The target is the IrrE N-terminal-like domain-containing protein from Listeria.

Target sequence: MNILDVYQPSLSEKYLSDYLISKNILTPCDLGIENILVELNLFIVKGEFSMSLADHGGIVLAQGLSKDQSIEKIHHELVHIITHYGNQRLMNVATVNQQETNANRNLMYISIPYHMLNFIDFSSDYIEQDLLELFPTTTSNIIRNRMLSIRNYLLQSSSLSELRYG

Starting minibinder sequence: DDFSDLYFRPDEDLTSIEKTVVSPNTVQIDFIYKGKSYRVIISLDNFAKFYKFVRKKMPGDKNFNYPIVKTLFEGDFDFSDFGITMKQLN

Co-folded model of the target and the binder:
């Protein structure tokens, strides 16, 4: 069964997936941080606080982060940049706190995008390890949140019998 | 800083680089090139323009930090318009 036949993305999930497709980011091997930076024409610099510099095309990353924290923070800031480039109305309506909550939730949709879900063997007994190998810049925390989100969607549908962790 | 492995790969000539926002519109670039330490100061606005210029001229090099440093030393480009100041530290 193709997961994309039974799983429907949220509006934000679909939007972020379509944006990545528009930048020719199509398969998991395209998700390396260097490739993302090249395709989106972005730079990274260090600073006191992590923040997006959408008008300059850059990310400021706080110093002292672990590798996993850096991965998660980069994807958090990417949500802000991509949302800034693509949908000004949604940015203008949301409060600052809502924007940060959305970025924390939505970063998994850039790290493990909707259009790449077909690469995942959802029947695997070792799905976390499989995803760490398949997706070059993700973390165990992102994977667990992504899988929990997919499972929760499918619990609200009659398709639960088709996924091990869905 | 384990993060540097995600987007910087040292080579024989460029063994370290760090780019830092040190004030609201100032980027400091510290690097070690051919065994010597350097510091570049550039405005954030001009850094963004310089980055995009280098990116456009060297689109195939995904180790993006090396083209920036190579352009500063060995480049065929005039960068006086970017307001770059560079100082050797040792």
């Amino acid at each position: 069964m193709n997961i994309l036949d039974v799983y429907q993305p949220s509006l934000s999930e679909k939007y972020l997936s379509d944006y990545l497709i528009s930048k020719n980011i199509l398969t998991p091997c395209d998700l390396g941080i260097e490739n993302i930076l090249v395709e989106l024409n972005l730079f990274i610099v260090k600073g006191e606080f992590s923040m997006s510099l959408a008008d300059h095309g850059g990310i400021v990353l706080a110093q002292g982060l672990s590798k996993d924290q850096s991965i998660e923070k980069i994807h958090h800031e990417l949500v802000h940049i991509i949302t800034h480039y693509g949908n000004q109305r949604l940015m203008n309506v949301a409060t600052v706190n809502q924007q940060e909550t959305n970025a924390n939730r939505n970063l998994m949709y850039i790290s493990i995008p909707y259009h790449m879900l077909n690469f995942i063997d959802f029947s695997s007994d070792y799905i976390e390890q499989d995803l760490l190998e398949l997706f070059p810049t993700t973390t165990s925390n992102i994977i667990r949140n992504r899988m929990l989100s997919i499972r929760n969607y499918l619990l609200q549908s009659s398709s639960l019998s088709e996924l091990r962790y869905g | 800083d384990d993060f540097s492995d995600l987007y910087f790969r040292p080579d024989e000539d460029l063994t370290s680089i760090e780019k830092t926002v040190v004030s609201p519109n100032t980027v400091q670039i510290d690097f070690i090139y051919k065994g010597k330490s350097y510091r570049v100061i550039i405005s954030l606005d001009n850094f963004a323009k310089f980055y995009k210029f280098v990116r456009k001229k060297m689109p195939g090099d995904k180790n993006f930090n090396y083209p920036i440093v190579k352009t500063l030393f060995e480049g065929d480009f005039d960068f006086s318009d970017f307001g770059i100041t560079m100082k050797q530290l040792n």

All structures and binding effects described here are computed predictions, not measurements.

Round 1 makes the binder substitutions K19V and R55L, and the predicted binding verdict is unfavorable. In strand 1, V19 keeps the lysine's contact with target V45 and its backbone hydrogen bond to target K46. In helix 2, position 55 trades target V38 for N41. Both substitutions remove a positive charge, and either could be responsible.

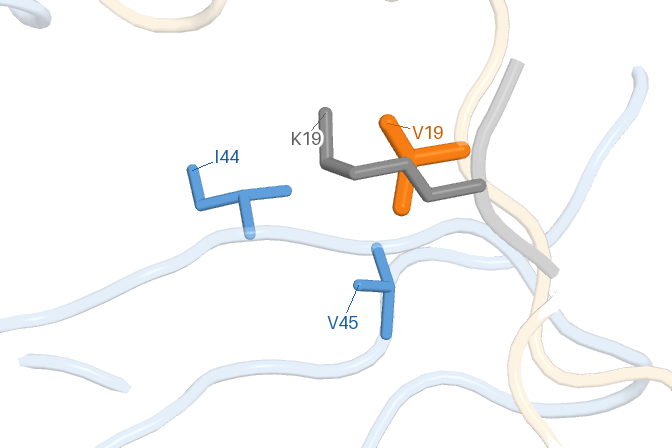
K19V beside target I44 and V45, with the old side chain gray, the new one orange and target residues blue. Each close-up shows one of several predicted models, with close polar atoms joined by dashes; the text follows the consensus of the predictions, so the two can differ.

In round 2, the D2S, F3L and F47D variant is expected to lose much of its affinity. Beforehand, D2 rests on target K67, F3 sits among target I44, K46, L61, S70 and I74, and F47 covers target F43 and V45. The variant cannot be placed reliably. A charged aspartate facing those last two nonpolar residues is one plausible cause.

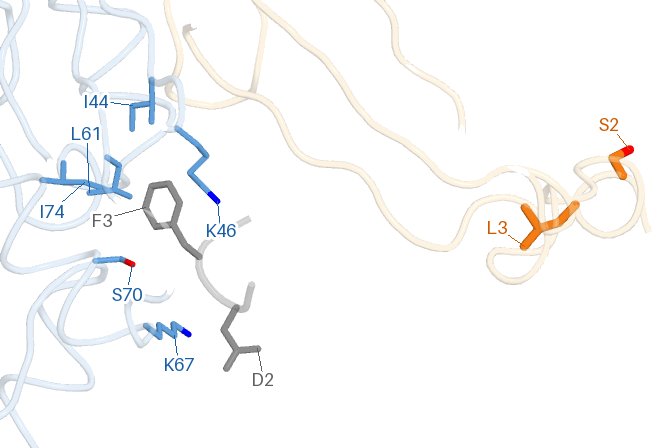
F3L and D2S laid onto the earlier pose, with target I44, K46, L61, K67, S70 and I74.

Round 3 combines D1S, L44W and R55M, which sharply decrease predicted affinity. D1 originally forms a salt bridge with target K46, L44 fits against target F43, L53 and H56, and R55 meets target V38. No dependable binding mode emerges. Tryptophan may be too bulky for the leucine's site, though its effect is not isolated.

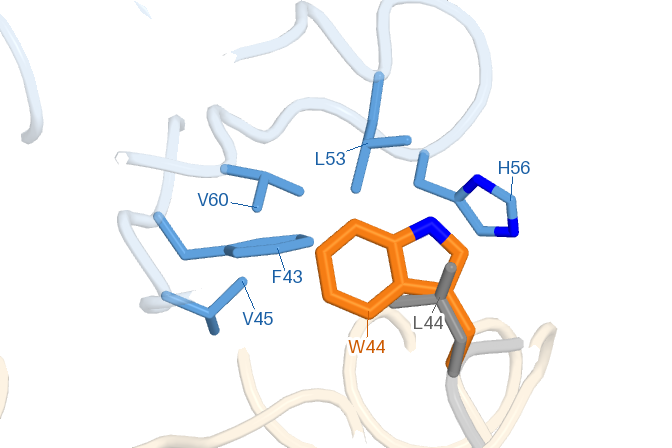
L44W laid onto the earlier pose, with target F43, V45, L53, H56 and V60.

For V21D in round 4, the computed verdict is strongly unfavorable. V21, in strand 1, lies against target V45 and pairs its backbone with target K46. With aspartate, the binder's placement becomes uncertain, probably because burying a carboxylate beside a nonpolar side chain is costly.

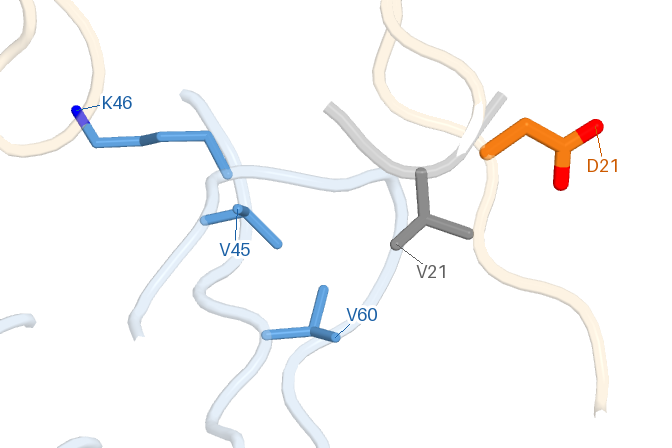
V21D with target V45, K46 and V60.

The Y7V and E18K variant of round 5 is predicted to lose affinity. Y7 only grazes target E34, L37, I44 and K46, while E18 contacts target K46 and hydrogen bonds to target Q63. The new contacts cannot be modelled with confidence, but a lysine at position 18 could repel target K46.

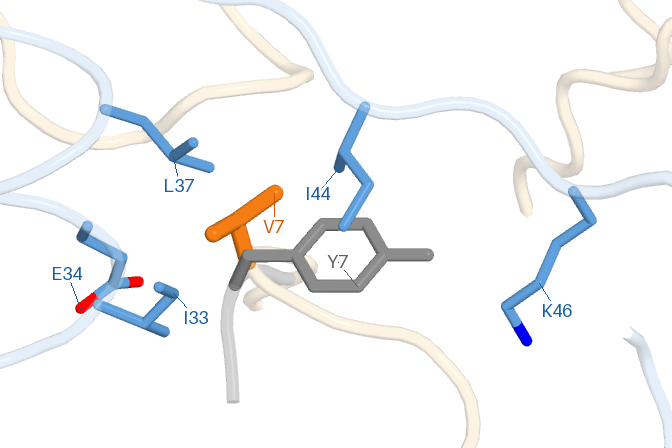
Y7V with target I33, E34, L37, I44 and K46.

In round 6, the Y51H substitution in helix 2 increases predicted affinity. Like tyrosine, histidine lies against target L42 and F43 and hydrogen bonds to the L42 backbone. Binder R55 gains hydrogen bonds to the backbone of target L37 and L42, and R9 settles against target E34, although A48 leaves target F43. The smaller ring may let its neighbors fit better. This variant becomes the working design.

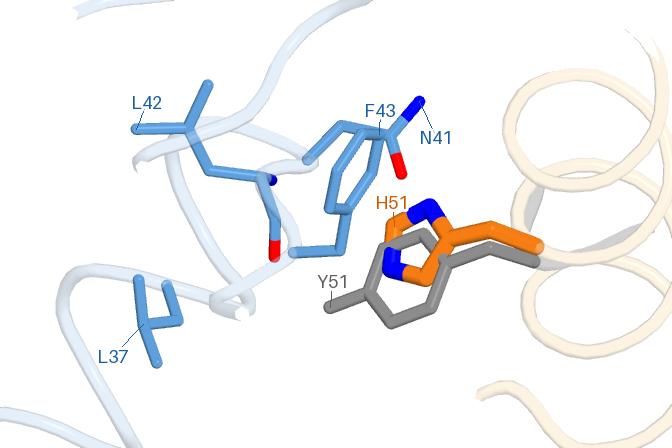
Y51H with target L37, N41, L42 and F43.

Round 7 brings F3D, L44H and D45H, and the predicted verdict is heavily against them. In the working design, F3 only brushes target L65 and K67, L44 contacts target F43, L53 and H56, and D45 hydrogen bonds to that histidine. The variant has no trustworthy placement, possibly because polar H44 suits a largely nonpolar patch poorly.

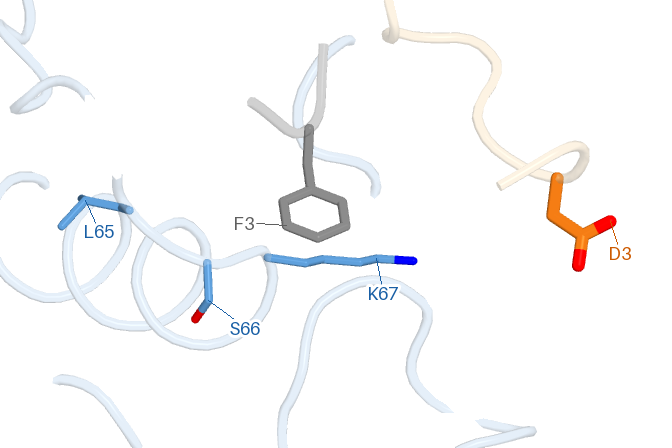
F3D laid onto the earlier pose, with target L65, S66 and K67.

In round 8, the F3V, E18D and K52R variant is expected to gain affinity. V3, in helix 1, sits against target K67 and S70, where phenylalanine made little contact. Positions 18 and 52 remain marginal. Binder L6 picks up target K67, and F64 gains packing and a backbone hydrogen bond with target E34, while H51 and R55 each lose a hydrogen bond. No single substitution can take the credit, and all three enter the working design.

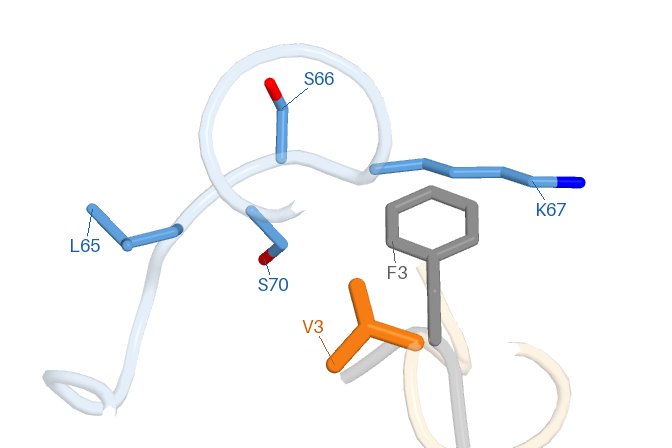
F3V with target L65, S66, K67 and S70.

In round 9, L6F leaves predicted affinity about the same. Leucine contacts target K67 and I71, and phenylalanine also reaches target I33, S70 and I74. However, binder V3 loses target S70 and F64 loses target L42, so gains and losses may cancel. The working design keeps L6.

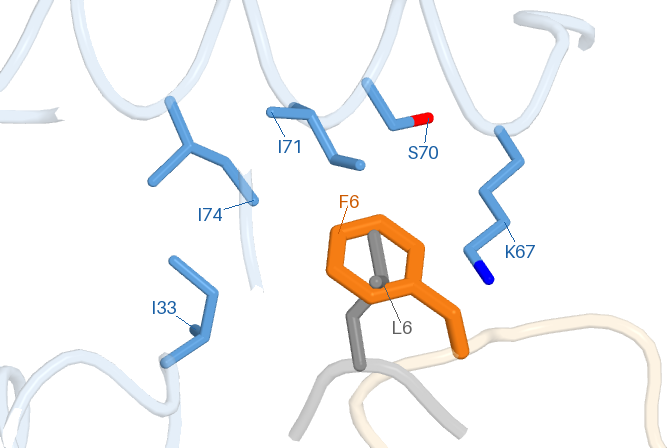
L6F with target I33, K67, S70, I71 and I74.

For D5W, F47L and K62Y in round 10, the computed verdict is very unfavorable. Position 5 has no stable target contact before or after. L47 holds target F43 but lets go of V45, and Y62 exchanges a salt bridge with target E39 for a glancing contact with V38. Nearby, binder F64 loses target E34 and L37, suggesting that a loosened loop contributes.

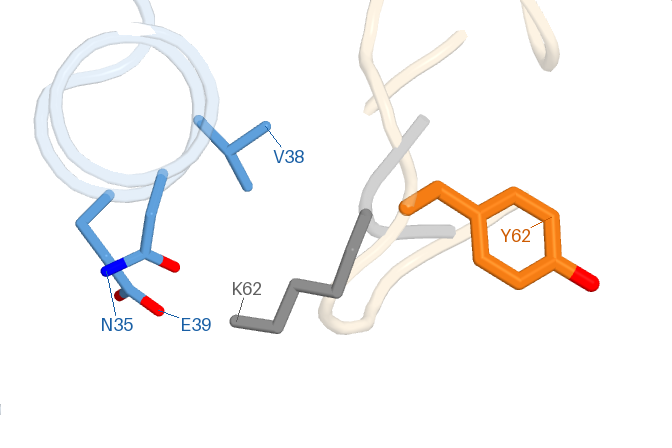
K62Y with target N35, V38 and E39.

The L6A, D45Q and D61W variant of round 11 is predicted to lose a great deal of affinity. Alanine gives up the leucine's contacts with target K67 and I71, and Q45 touches target H56 without the former hydrogen bond. Position 61 skims target V38 either way. The binder shifts and K62 loses its salt bridge, perhaps because both helices are less well anchored.

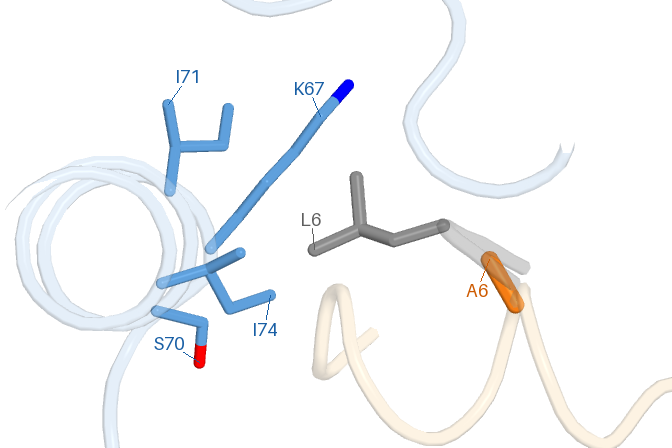
L6A with target K67, S70, I71 and I74.

In round 12, L6V, R9H and D18E together decrease modelled affinity. V6 keeps target I71 but swaps K67 for I33, position 9 stays at the fringe of target E34, and E18 gains a salt bridge with target K46. Binder V3 also loses target K67, so a poorer fit of helix 1 may outweigh the new charge pair.

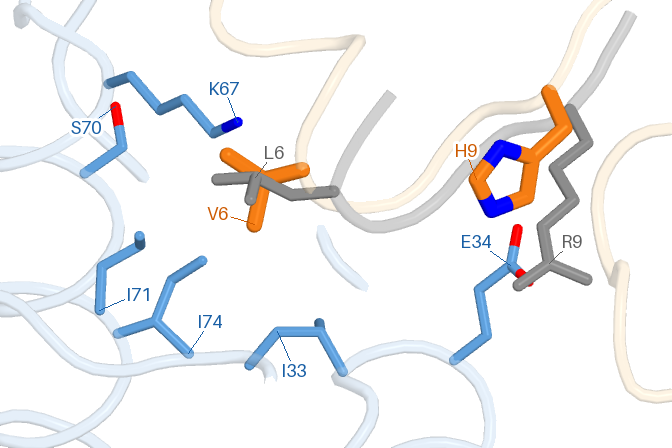
L6V and R9H with target I33, E34, K67, S70, I71 and I74.

Round 13 makes the loop substitutions D11T and F64P, and the predicted verdict is favorable. Neither residue at position 11 engages the target steadily. P64 keeps target E34 and L37 and adds V38, but gives up target L42, F43 and I44 and the backbone hydrogen bond to E34. Binder Y7 gains target I33 and H51 gains target N41, while F47 loses target V45. These contacts do not clearly explain the gain, though proline may stiffen the loop. Both substitutions join the working design.

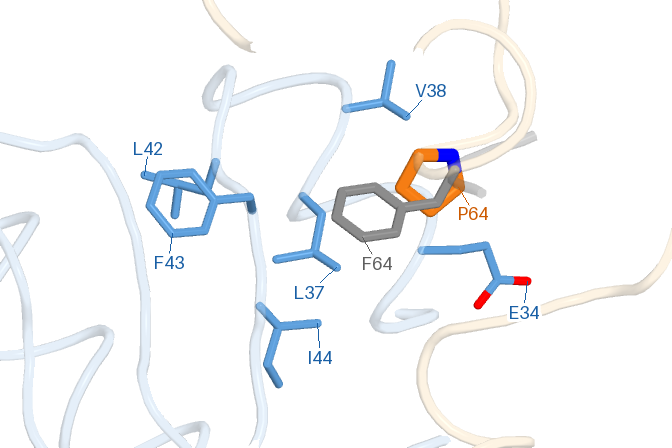
F64P with target E34, L37, V38, L42, F43 and I44.

In round 14, the D18E variant is expected to keep roughly the affinity of the working design. D18 now forms a salt bridge with target K46, which the longer glutamate only grazes. That bridge therefore seems to matter little, at least while the position stays acidic. D18 is retained.

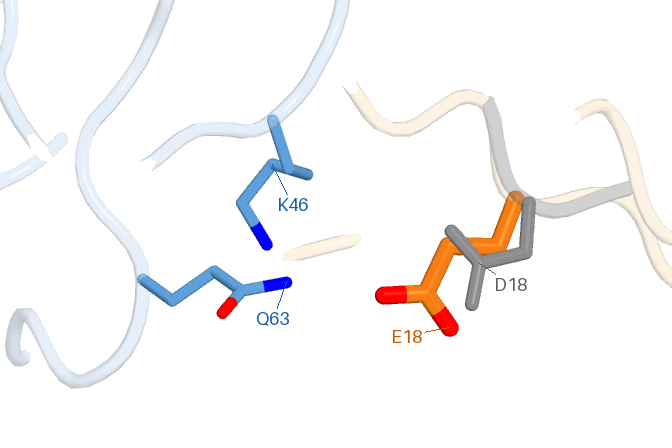
D18E with target K46 and Q63.

In round 15, L44V and F47Y in helix 2 lower predicted affinity. V44 keeps target H56 but loses F43 and L53, whereas Y47 contacts target F43 as phenylalanine does. Valine is probably too short to fill its site, although the tyrosine's hydroxyl could also carry a cost.

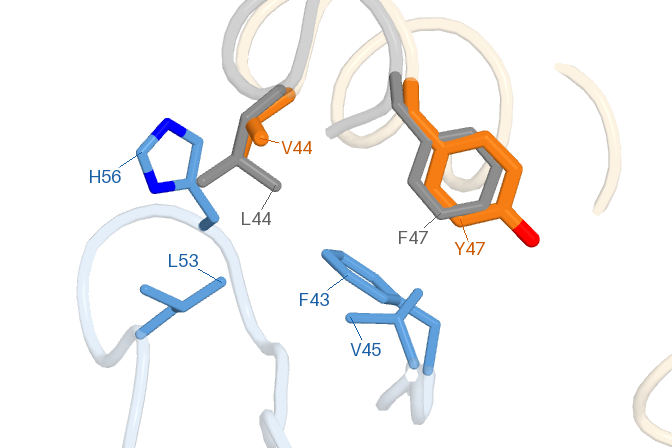
L44V and F47Y with target F43, V45, L53 and H56.

For L6H, R9L and D18P in round 16, the computed verdict is strongly unfavorable. In the working design, L6 leans on target K67 and I71, while R9 and D18 form salt bridges with target E34 and K46, respectively. The variant's position is unresolved. Neither charge pair can survive, and proline may also distort strand 1.

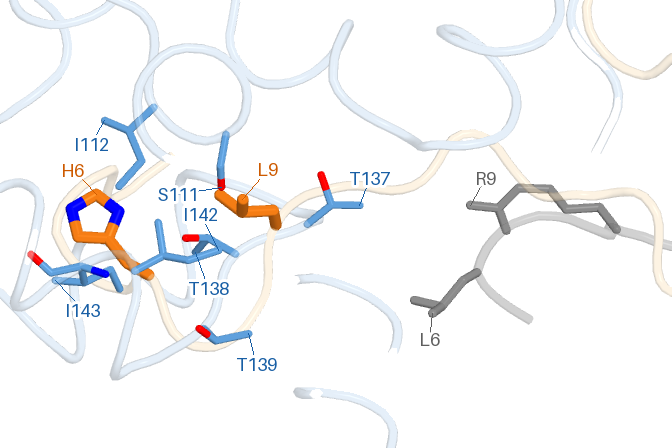
L6H and R9L laid onto the earlier pose, with target S111, I112, T137, T138, T139, I142 and I143.

The V3F, D18E and K19I variant of round 17 is predicted to lose affinity. F3 keeps target S70 but trades K67 for L65, and E18 maintains the salt bridge to target K46. I19 preserves the strand pairing but loses a hydrogen bond to the backbone of target I44, and binder L44 slips off target F43. Since D18E alone is about neutral, V3F or K19I is the likelier cause.

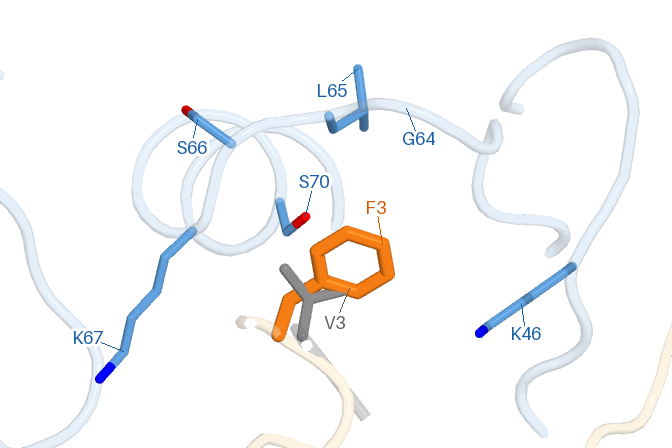
V3F with target K46, G64, L65, S66, K67 and S70.

The best design overall is the working design from round 13, carrying F3V, D11T, E18D, Y51H, K52R and F64P. It is predicted to bind far better than the start, and its interface is modelled with confidence.

Its sequence: DDVSDLYFRPTEDLTSIDKTVVSPNTVQIDFIYKGKSYRVIISLDNFAKFHRFVRKKMPGDKNPNYPIVKTLFEGDFDFSDFGITMKQLN

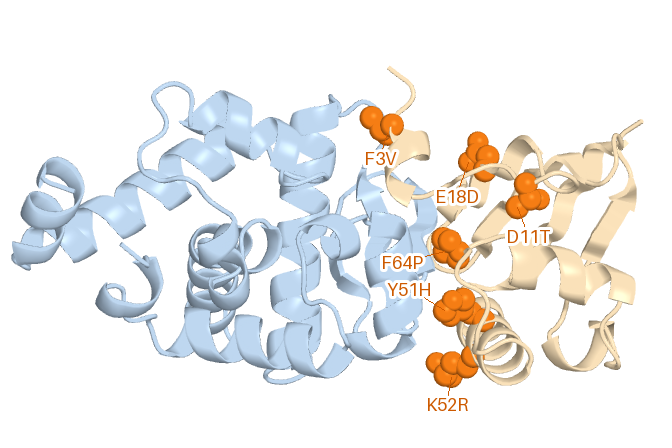
The whole final complex, with the target pale blue, the binder pale orange and side chains that differ from the start as orange spheres.

Against this target, the predictions favor a binder strand that pairs with the backbone of target K46 through positions 19 and 21, with a nonpolar valine at 21 against target V45, lysine at 19 and either acidic residue at 18. In helix 2, they favor L44 and F47 over target F43, D45 hydrogen bonding to target H56, and histidine rather than tyrosine at 51. Helix 1 does best with V3 near target K67 and S70 and a sizable nonpolar residue, leucine or phenylalanine, at 6 against target I71. Binder R9, R55 and P64 cover the target helix bearing E34, L37 and V38.

The clearest thing to avoid is aspartate at binder position 21. With less certainty, because these substitutions come in combinations, the predictions also disfavor aspartate at 47, a shorter, bulkier or polar residue at 44, a small or polar one at 6, and lysine or proline at 18.